A histidine flanked by a glutamine and an arginine marked the binding site on this target, an MPN domain-containing protein from Gammaproteobacteria. It sat in a loop beside a run of largely hydrophobic strands, and the binder covering both was a nanobody. None of the binders here was made or assayed, and all structures and outcomes were computed.

Target sequence: MQYHDYEVFALLLLDTQHRVIAFRELFRGTLDSASVYPREVVKTALERNAAAVLLIHNHPSRNPEPSRADRELTIKLKDALNMVGTRTLDHIVVACEGCVSLAELGYL

Starting nanobody: QWQLVESGGGLVQAGGSLRLSCTASGRSARVNFDGWYRQTAGNEREWVAFISNVGVTDYADSVKGRFTISRDNAKNTVYLQMNSLKPEDTAVYYCARTNIRLSPLNIPDYWGQGTPVTVSS

Computed backbone of the complex, before any changes:
Amino acid sequence: MQYHDYEVFALLLLDTQHRVIAFRELFRGTLDSASVYPREVVKTALERNAAAVLLIHNHPSRNPEPSRADRELTIKLKDALNMVGTRTLDHIVVACEGCVSLAELGYL
Amino acid sequence: QWQLVESGGGLVQAGGSLRLSCTASGRSARVNFDGWYRQTAGNEREWVAFISNVGVTDYADSVKGRFTISRDNAKNTVYLQMNSLKPEDTAVYYCARTNIRLSPLNIPDYWGQGTPVTVSS
């Protein structure tokens, strides 16, 4: 999912045993808090009975540094998922220079 | 070739402590998790503890407050500190590593061979 000309947003879904049960690409295009629809994220997690998720997206550029929009989206999705009992473990930003964890940076 | 080797199991009396180790041989993905699982005879493996490569942890309710998962990235080793052990903690303990590679997508799981733990009353 790295090195695209557009952003891709995806979920990695885990069960109560912390086993990966699915990977779901949910959105392509310009990523911001208005572009990723929390209803679709929550629906996806519930359909698979996910206990936990990783949020994943790429930057089409080289730099994996999270933008303000990335941080705002992360909080919005974490809150929505938490309301249905799904834990957000991390948000990983992928770019050609590498990947960054929002949890490690303190944004989760 | 990926391999996980557990150690540190043994016999201990109830109320005692053990520290399990699991050392990985092989290159880790930049995003990965470790888990400890345990299995008694005739039952499915049950999850015990989780840790991500950035230190996010979670525990099964039955061990919360008694067990602590940690990792040493320099040694490529994950640990399970087990305190206040009870006879119901008797099991074979397995470590597992999930590597998450995103370009291309590849999410392999690796398992150790297991280390037995016996807690006597």

Residues are numbered sequentially along each chain, not by an antibody scheme. Every substitution was made in the binder, and each trial was compared with its parent, the best design up to that point.

Trial 1 changed phenylalanine 50 to leucine and aspartate 58 to tyrosine, both in CDR2. Phe50 had rested against target His18 and Leu89, while Asp58 had hydrogen-bonded to His18 and formed a salt bridge with target Arg87. In the prediction, the pair seemed to hurt binding badly. No reliable complex emerged. Losing an aromatic ring and a negative charge beside the same histidine was a plausible cause, though their shares could not be separated.

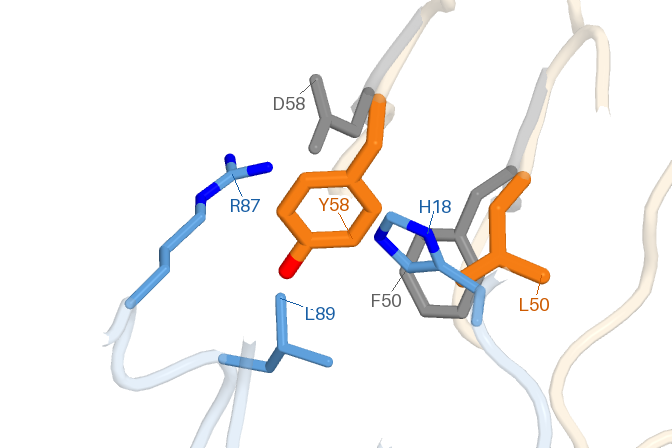
Phenylalanine 50 to leucine and aspartate 58 to tyrosine on the parent's pose, with old side chains gray, new ones orange, and target His18, Arg87 and Leu89 blue. These views use one predicted model apiece and draw its polar contacts as dashes; the description keeps to bonds found in a majority of the models.

Trial 2 changed aspartate 58 to asparagine and, in CDR3, threonine 98 to tyrosine. Asp58 had linked target His18 and Arg87, and Thr98 had only grazed target Arg19 and Val20. Bearing these substitutions, the binder was predicted to bind far less strongly. Its position on the target was uncertain. Asparagine can hydrogen-bond but cannot form a salt bridge, and tyrosine may have been too bulky for the threonine's place; either could have been responsible.

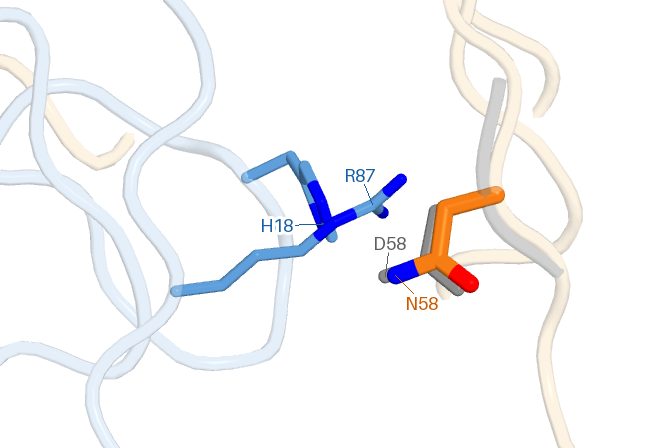
Aspartate 58 to asparagine on the parent's pose, beside target His18 and Arg87.

Trial 3 changed leucine 102 to phenylalanine in CDR3. The leucine had touched target Phe23, and its backbone had hydrogen-bonded to that of target Met1. The variant was predicted to associate more readily than the parent, and replaced it. Phe102 lay against target Ile56, Ile92 and Val94, and binder Arg30 gained a salt bridge with target Glu104. The larger ring probably helped by covering this hydrophobic patch on the strands.

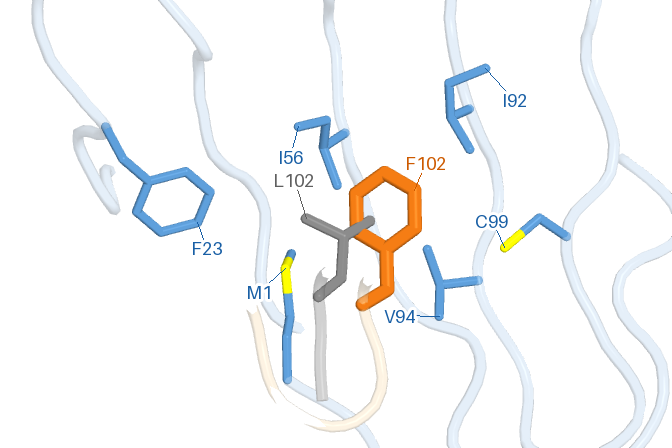
Leucine 102 to phenylalanine, among target Met1, Phe23, Ile56, Ile92 and Val94.

Trial 4 changed aspartate 58 to arginine and, in CDR3, isoleucine 100 to valine. Asp58 had engaged target His18 and Arg87, and Ile100 had contacted target Leu12. The thing to know about this pair was that it greatly weakened the modelled interaction. The variant had no dependable pose. A positive charge facing Arg87 would be expected to repel it, although the shorter valine may also have cost some packing.

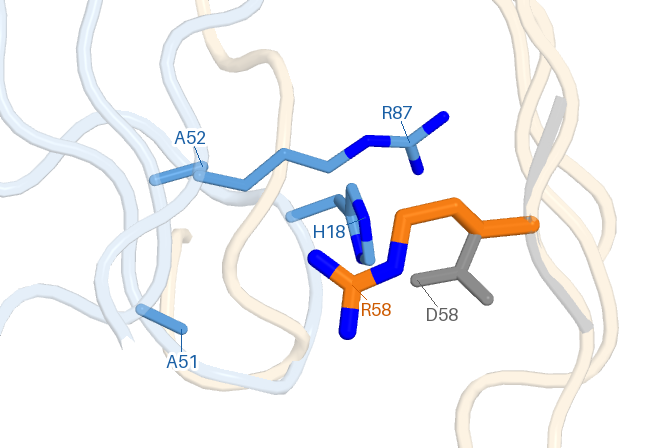
Aspartate 58 to arginine on the parent's pose, near target His18, Ala51, Ala52 and Arg87.

Trial 5 changed valine 31 to isoleucine in CDR1 and phenylalanine 50 to glutamine. Val31 had leaned on target Ile92, and Phe50 on target His18 and Leu89. In this binder, the substitutions sharply reduced predicted binding. New contacts could not be assigned with confidence. A polar amide was probably a poor replacement for the ring, but crowding by the extra carbon at position 31 was also possible.

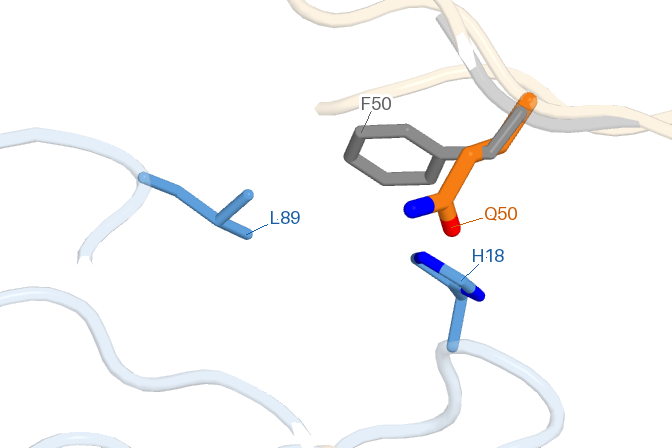
Phenylalanine 50 to glutamine on the parent's pose, beside target His18 and Leu89.

Trial 6 changed valine 54 to leucine in CDR2 and phenylalanine 102 back to leucine. Val54 had touched target Glu104, and Phe102 had covered target Ile56, Ile92 and Val94. The result was a gain in predicted affinity, and both substitutions were carried forward. Binder Leu54 reached target Ile92, Cys99 and Ser101, while binder Leu102 returned to target Met1 and Phe23. Binder Arg30 traded its salt bridge for contact with target Gly98 and hydrogen bonds to the backbone of Ala95 and Cys96. Binder Phe33 left target Leu14, and binder Thr57 lost a backbone hydrogen bond to target Arg87. The new parent differed from the start only at position 54, which pointed to leucine's longer reach as the benefit.

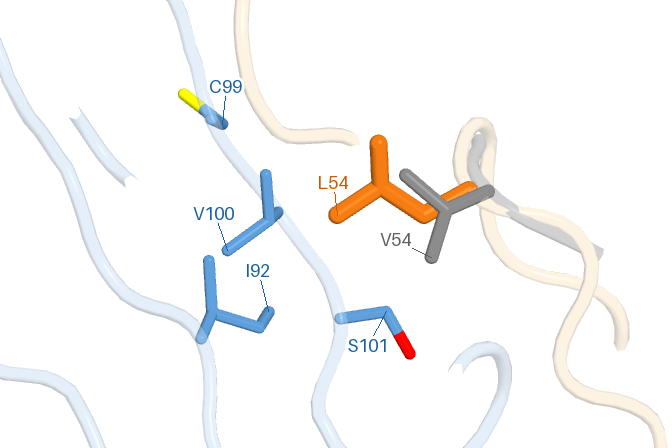
Valine 54 to leucine, with the old binder laid onto the new pose, near target Ile92, Cys99, Val100 and Ser101.

Trial 7 changed arginine 30 to methionine in CDR1. Arg30 had hydrogen-bonded to the backbone of target Ala95 and Cys96 and touched Gly98. As modelled, the substitution seemed to hurt binding. Met30 lay against target Gly98 and Cys99, but its side chain could not donate hydrogen bonds, and packing apparently did not make up for them.

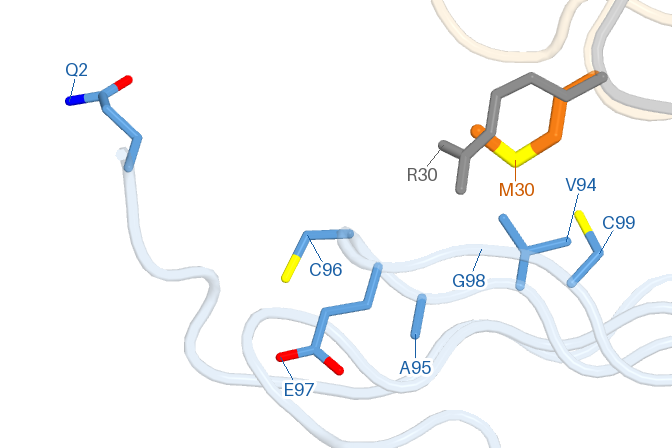
Arginine 30 to methionine, alongside target Val94 through Cys99.

Trial 8 changed leucine 54 to isoleucine and aspartate 58 to isoleucine. The leucine had fitted against target Ile92, Cys99 and Ser101, and the aspartate had paired with target His18 and Arg87. With these substitutions, the binder was expected to bind much less strongly. It could not be placed reliably. Isoleucine at 58 could supply neither polar interaction, and branching close to the backbone at 54 may have fitted poorly too.

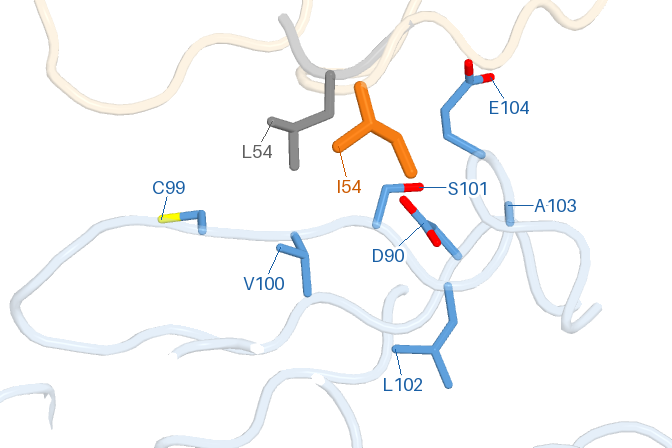
Leucine 54 to isoleucine on the parent's pose, near target Asp90, Cys99, Ser101 and Glu104.

Trial 9 changed serine 52 to threonine in CDR2 and isoleucine 100 to leucine. Ser52 had made no consistent contact with the target, and Ile100 had touched target Leu12. This variant was computed to associate more readily and became the parent. Leu100 settled against target Phe23 and Ile56, binder Phe33 picked up target Leu12, and binder Leu102 reached target Val94, although binder Arg30 lost touch with target Gly98. Thr52 had no regular partner either. Better hydrophobic packing around Leu100 was a reasonable explanation, but neither substitution was tried alone.

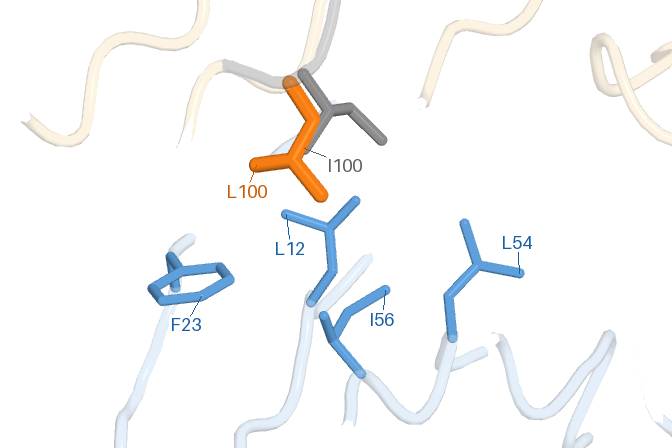
Isoleucine 100 to leucine, among target Leu12, Phe23, Leu54 and Ile56.

Trial 10 changed leucine 54 to valine. The leucine had spanned target Ile92, Cys99 and Ser101. The point to note was that this substitution severely weakened the predicted interaction. Val54 kept only Ser101, and binder Leu102 lost target Val94. New contacts from binder Arg30 to target Cys99 and binder Phe50 to target Leu14 did not compensate. Valine seemed too short to cover this part of the strands.

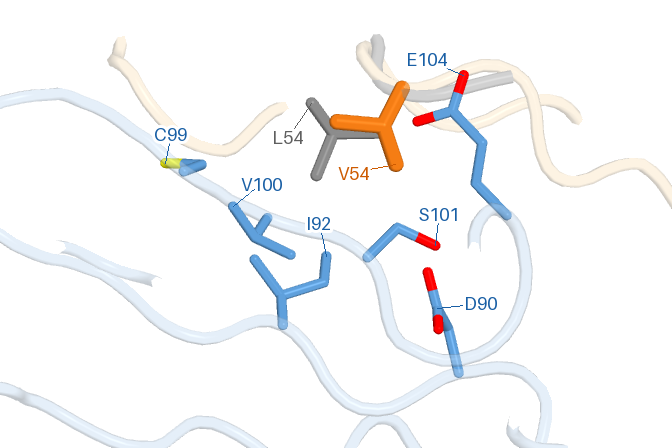
Leucine 54 to valine, near target Ile92, Cys99, Ser101 and Glu104.

Trial 11 changed arginine 30 to threonine. In this parent, Arg30 had hydrogen-bonded to the backbone of target Ala95. Here the substitution reduced computed binding. Thr30 touched target Cys99 without making that bond, probably because its hydroxyl lacked the reach. Like methionine, it also removed the positive charge.

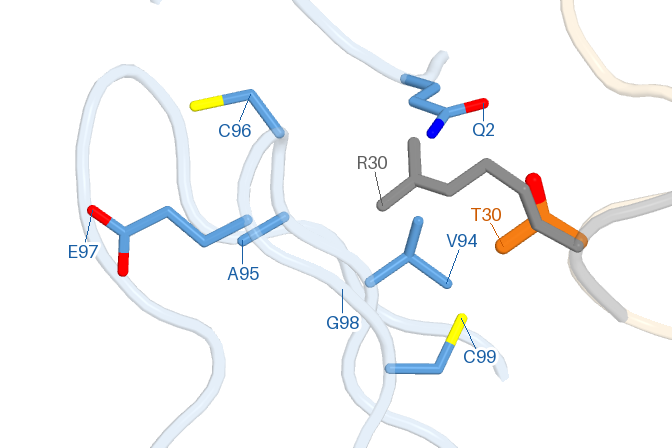
Arginine 30 to threonine, alongside target Val94 through Cys99.

Trial 12 changed glycine 55 to leucine in CDR2 and leucine 100 to alanine. Gly55 had just brushed target Glu104, and Leu100 had pressed against target Phe23 and Ile56. A large loss of predicted affinity followed. Ala100 kept Phe23 but not Ile56, binder Leu102 lost target Val94, and Leu55 still only skimmed Glu104. Alanine probably left a hydrophobic gap, though replacing a flexible glycine may also have strained CDR2.

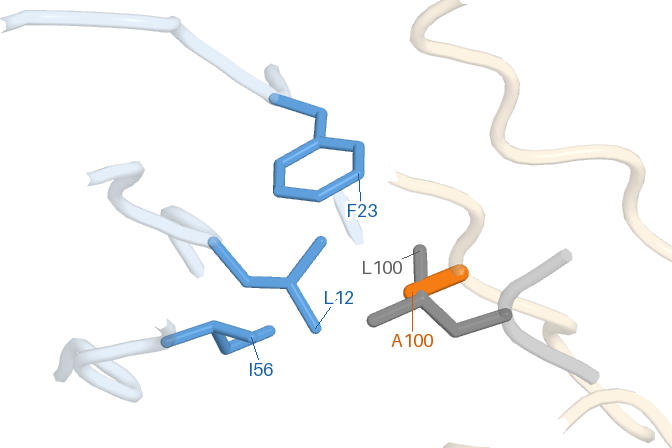
Leucine 100 to alanine, among target Leu12, Phe23 and Ile56.

Trial 13 changed arginine 30 to serine and leucine 54 to aspartate. The arginine had bonded to the backbone of target Ala95, and the leucine had covered target Ile92, Cys99 and Ser101. By computation, the pair seemed to hurt binding greatly. No trustworthy arrangement was found. Serine was probably too short for the backbone bond, and aspartate would have brought a charge onto a largely nonpolar surface.

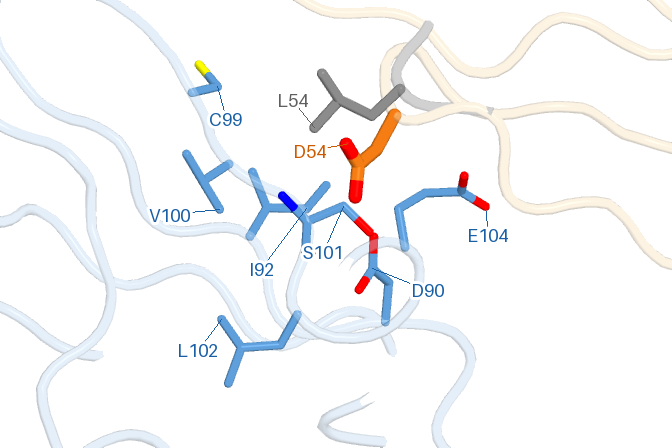
Leucine 54 to aspartate on the parent's pose, near target Asp90, Ile92, Cys99, Ser101 and Glu104.

Trial 14 changed phenylalanine 33 to aspartate in CDR1. The ring had sat against the target's Leu12 and Leu54. Carrying this substitution, the binder was predicted to bind far more weakly. Its pose was unresolved, but the loss belonged to this position alone. Burying a carboxylate against leucines would cost it its water without offering a polar partner, which was the likely reason.

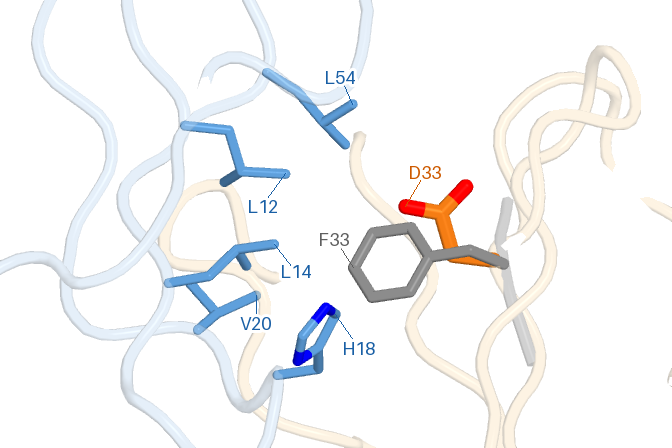
Phenylalanine 33 to aspartate on the parent's pose, among target Leu12, Leu14, His18, Val20 and Leu54.

Trial 15 changed arginine 30 to lysine. Arg30 had donated a hydrogen bond to the backbone of target Ala95. The variant was predicted to associate about as readily as the parent, which was retained. Lys30 bonded to the backbone of target Ala95 and Cys96 and touched Cys99. Set beside methionine and threonine, this suggested that the position suited a long, positively charged hydrogen-bond donor of either kind.

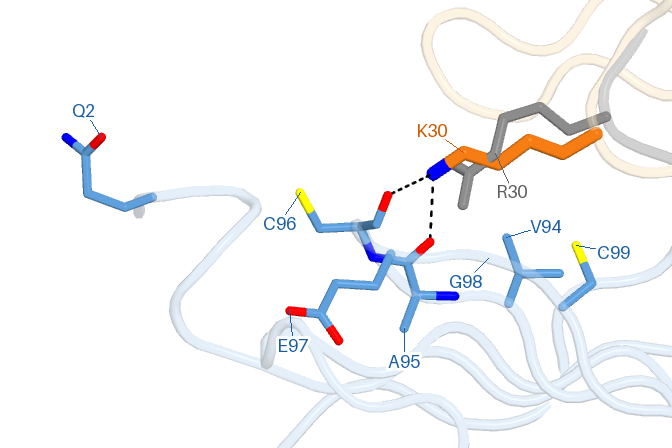
Arginine 30 to lysine, alongside target Gln2 and Val94 through Cys99.

Trial 16 changed arginine 30 to lysine and leucine 54 to valine. The arginine had reached the backbone of target Ala95, and the leucine had met target Ile92, Cys99 and Ser101. What mattered about this pair was that it greatly weakened the computed interaction. Lys30 again made its backbone bonds and touched target Val94 and Cys99, but Val54 held only Ser101, and binder Leu102 lost Val94. Trials 10 and 15 had isolated each substitution, so valine was the probable cause.

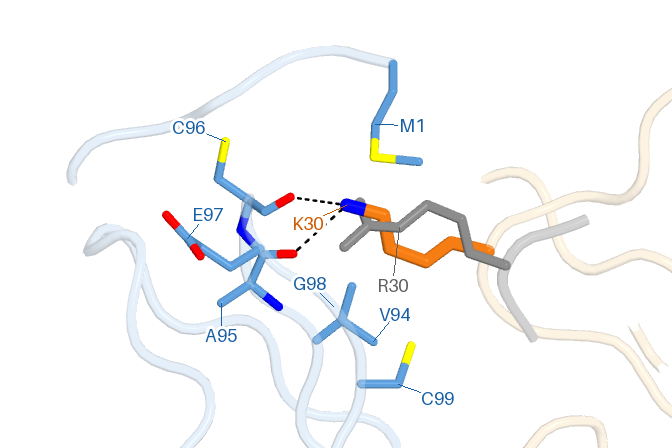
Arginine 30 to lysine, alongside target Met1 and Val94 through Cys99.

Trial 17 changed aspartate 58 to asparagine and, in CDR3, leucine 105 to threonine. Asp58 had joined target His18 and Arg87, and Leu105 had rested on target Phe23. In this binder, the combination cut predicted binding steeply. The modelled complex was too uncertain to interpret. The missing charge at 58, the smaller and more polar residue at 105, or both could have explained the loss.

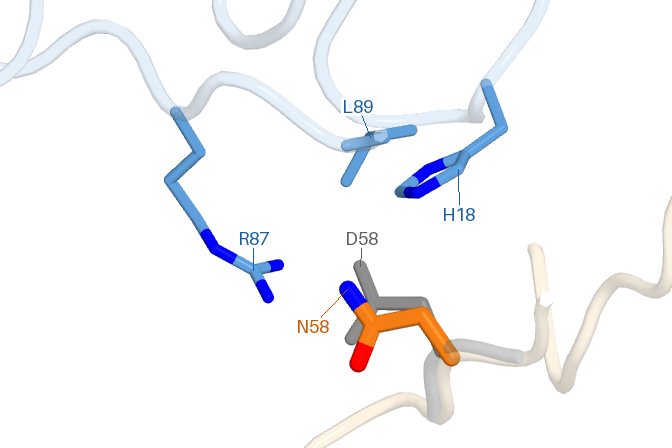
Aspartate 58 to asparagine on the parent's pose, beside target His18, Arg87 and Leu89.

Trial 18 changed leucine 54 to aspartate and, in CDR3, serine 103 to threonine. The leucine had lain across target Ile92, Cys99 and Ser101, while Ser103 had no persistent target contact in this parent. The outcome was a large loss of predicted affinity. No convincing pose was obtained. As in trial 13, a carboxylate in a hydrophobic position was the natural suspect, though an effect of threonine on the loop could not be excluded.

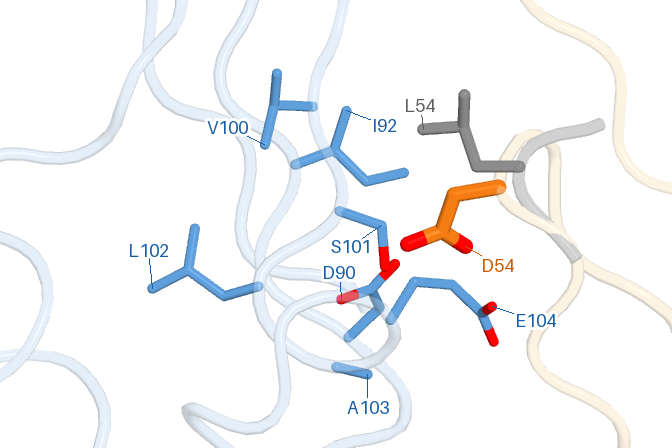
Leucine 54 to aspartate on the parent's pose, near target Asp90, Ile92, Ser101 and Glu104.

The best design overall came from trial 9. It differed from the start by serine 52 to threonine, valine 54 to leucine and isoleucine 100 to leucine. Its predicted binding was far better than that of the start, and its interface was modelled with confidence.

Final nanobody: QWQLVESGGGLVQAGGSLRLSCTASGRSARVNFDGWYRQTAGNEREWVAFITNLGVTDYADSVKGRFTISRDNAKNTVYLQMNSLKPEDTAVYYCARTNLRLSPLNIPDYWGQGTPVTVSS

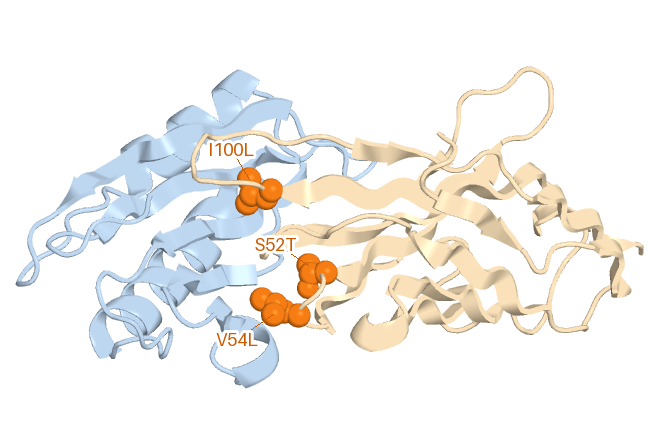
The whole final complex, with the target pale blue, the binder pale orange, and the side chains that differ from the start as orange spheres.

The predictions favored a binder that covered the target's strands with hydrophobic side chains and met its loops with polar ones. The clearest preferences were for leucine at binder position 54, across target Ile92, Cys99 and Ser101, and for keeping Phe33 against the target's Leu12 and Leu54. In CDR3, Leu100, Leu102, Leu105 and Ile107 gathered around target Phe23. Phenylalanine at 102 helped the starting design, but was never tried with leucine at 54 or 100.

At the loops, the predictions favored arginine or lysine at binder position 30, reaching the backbone of target Ala95. They also favored keeping binder Phe50 against target His18, and binder Asp58 between that histidine and target Arg87. Every replacement of Phe50 or Asp58 fared far worse, though always alongside another substitution. The choices to avoid were valine at 54, aspartate at 33, and methionine or threonine at 30, along with aspartate at 54 and alanine at 100 on the less certain evidence of paired substitutions.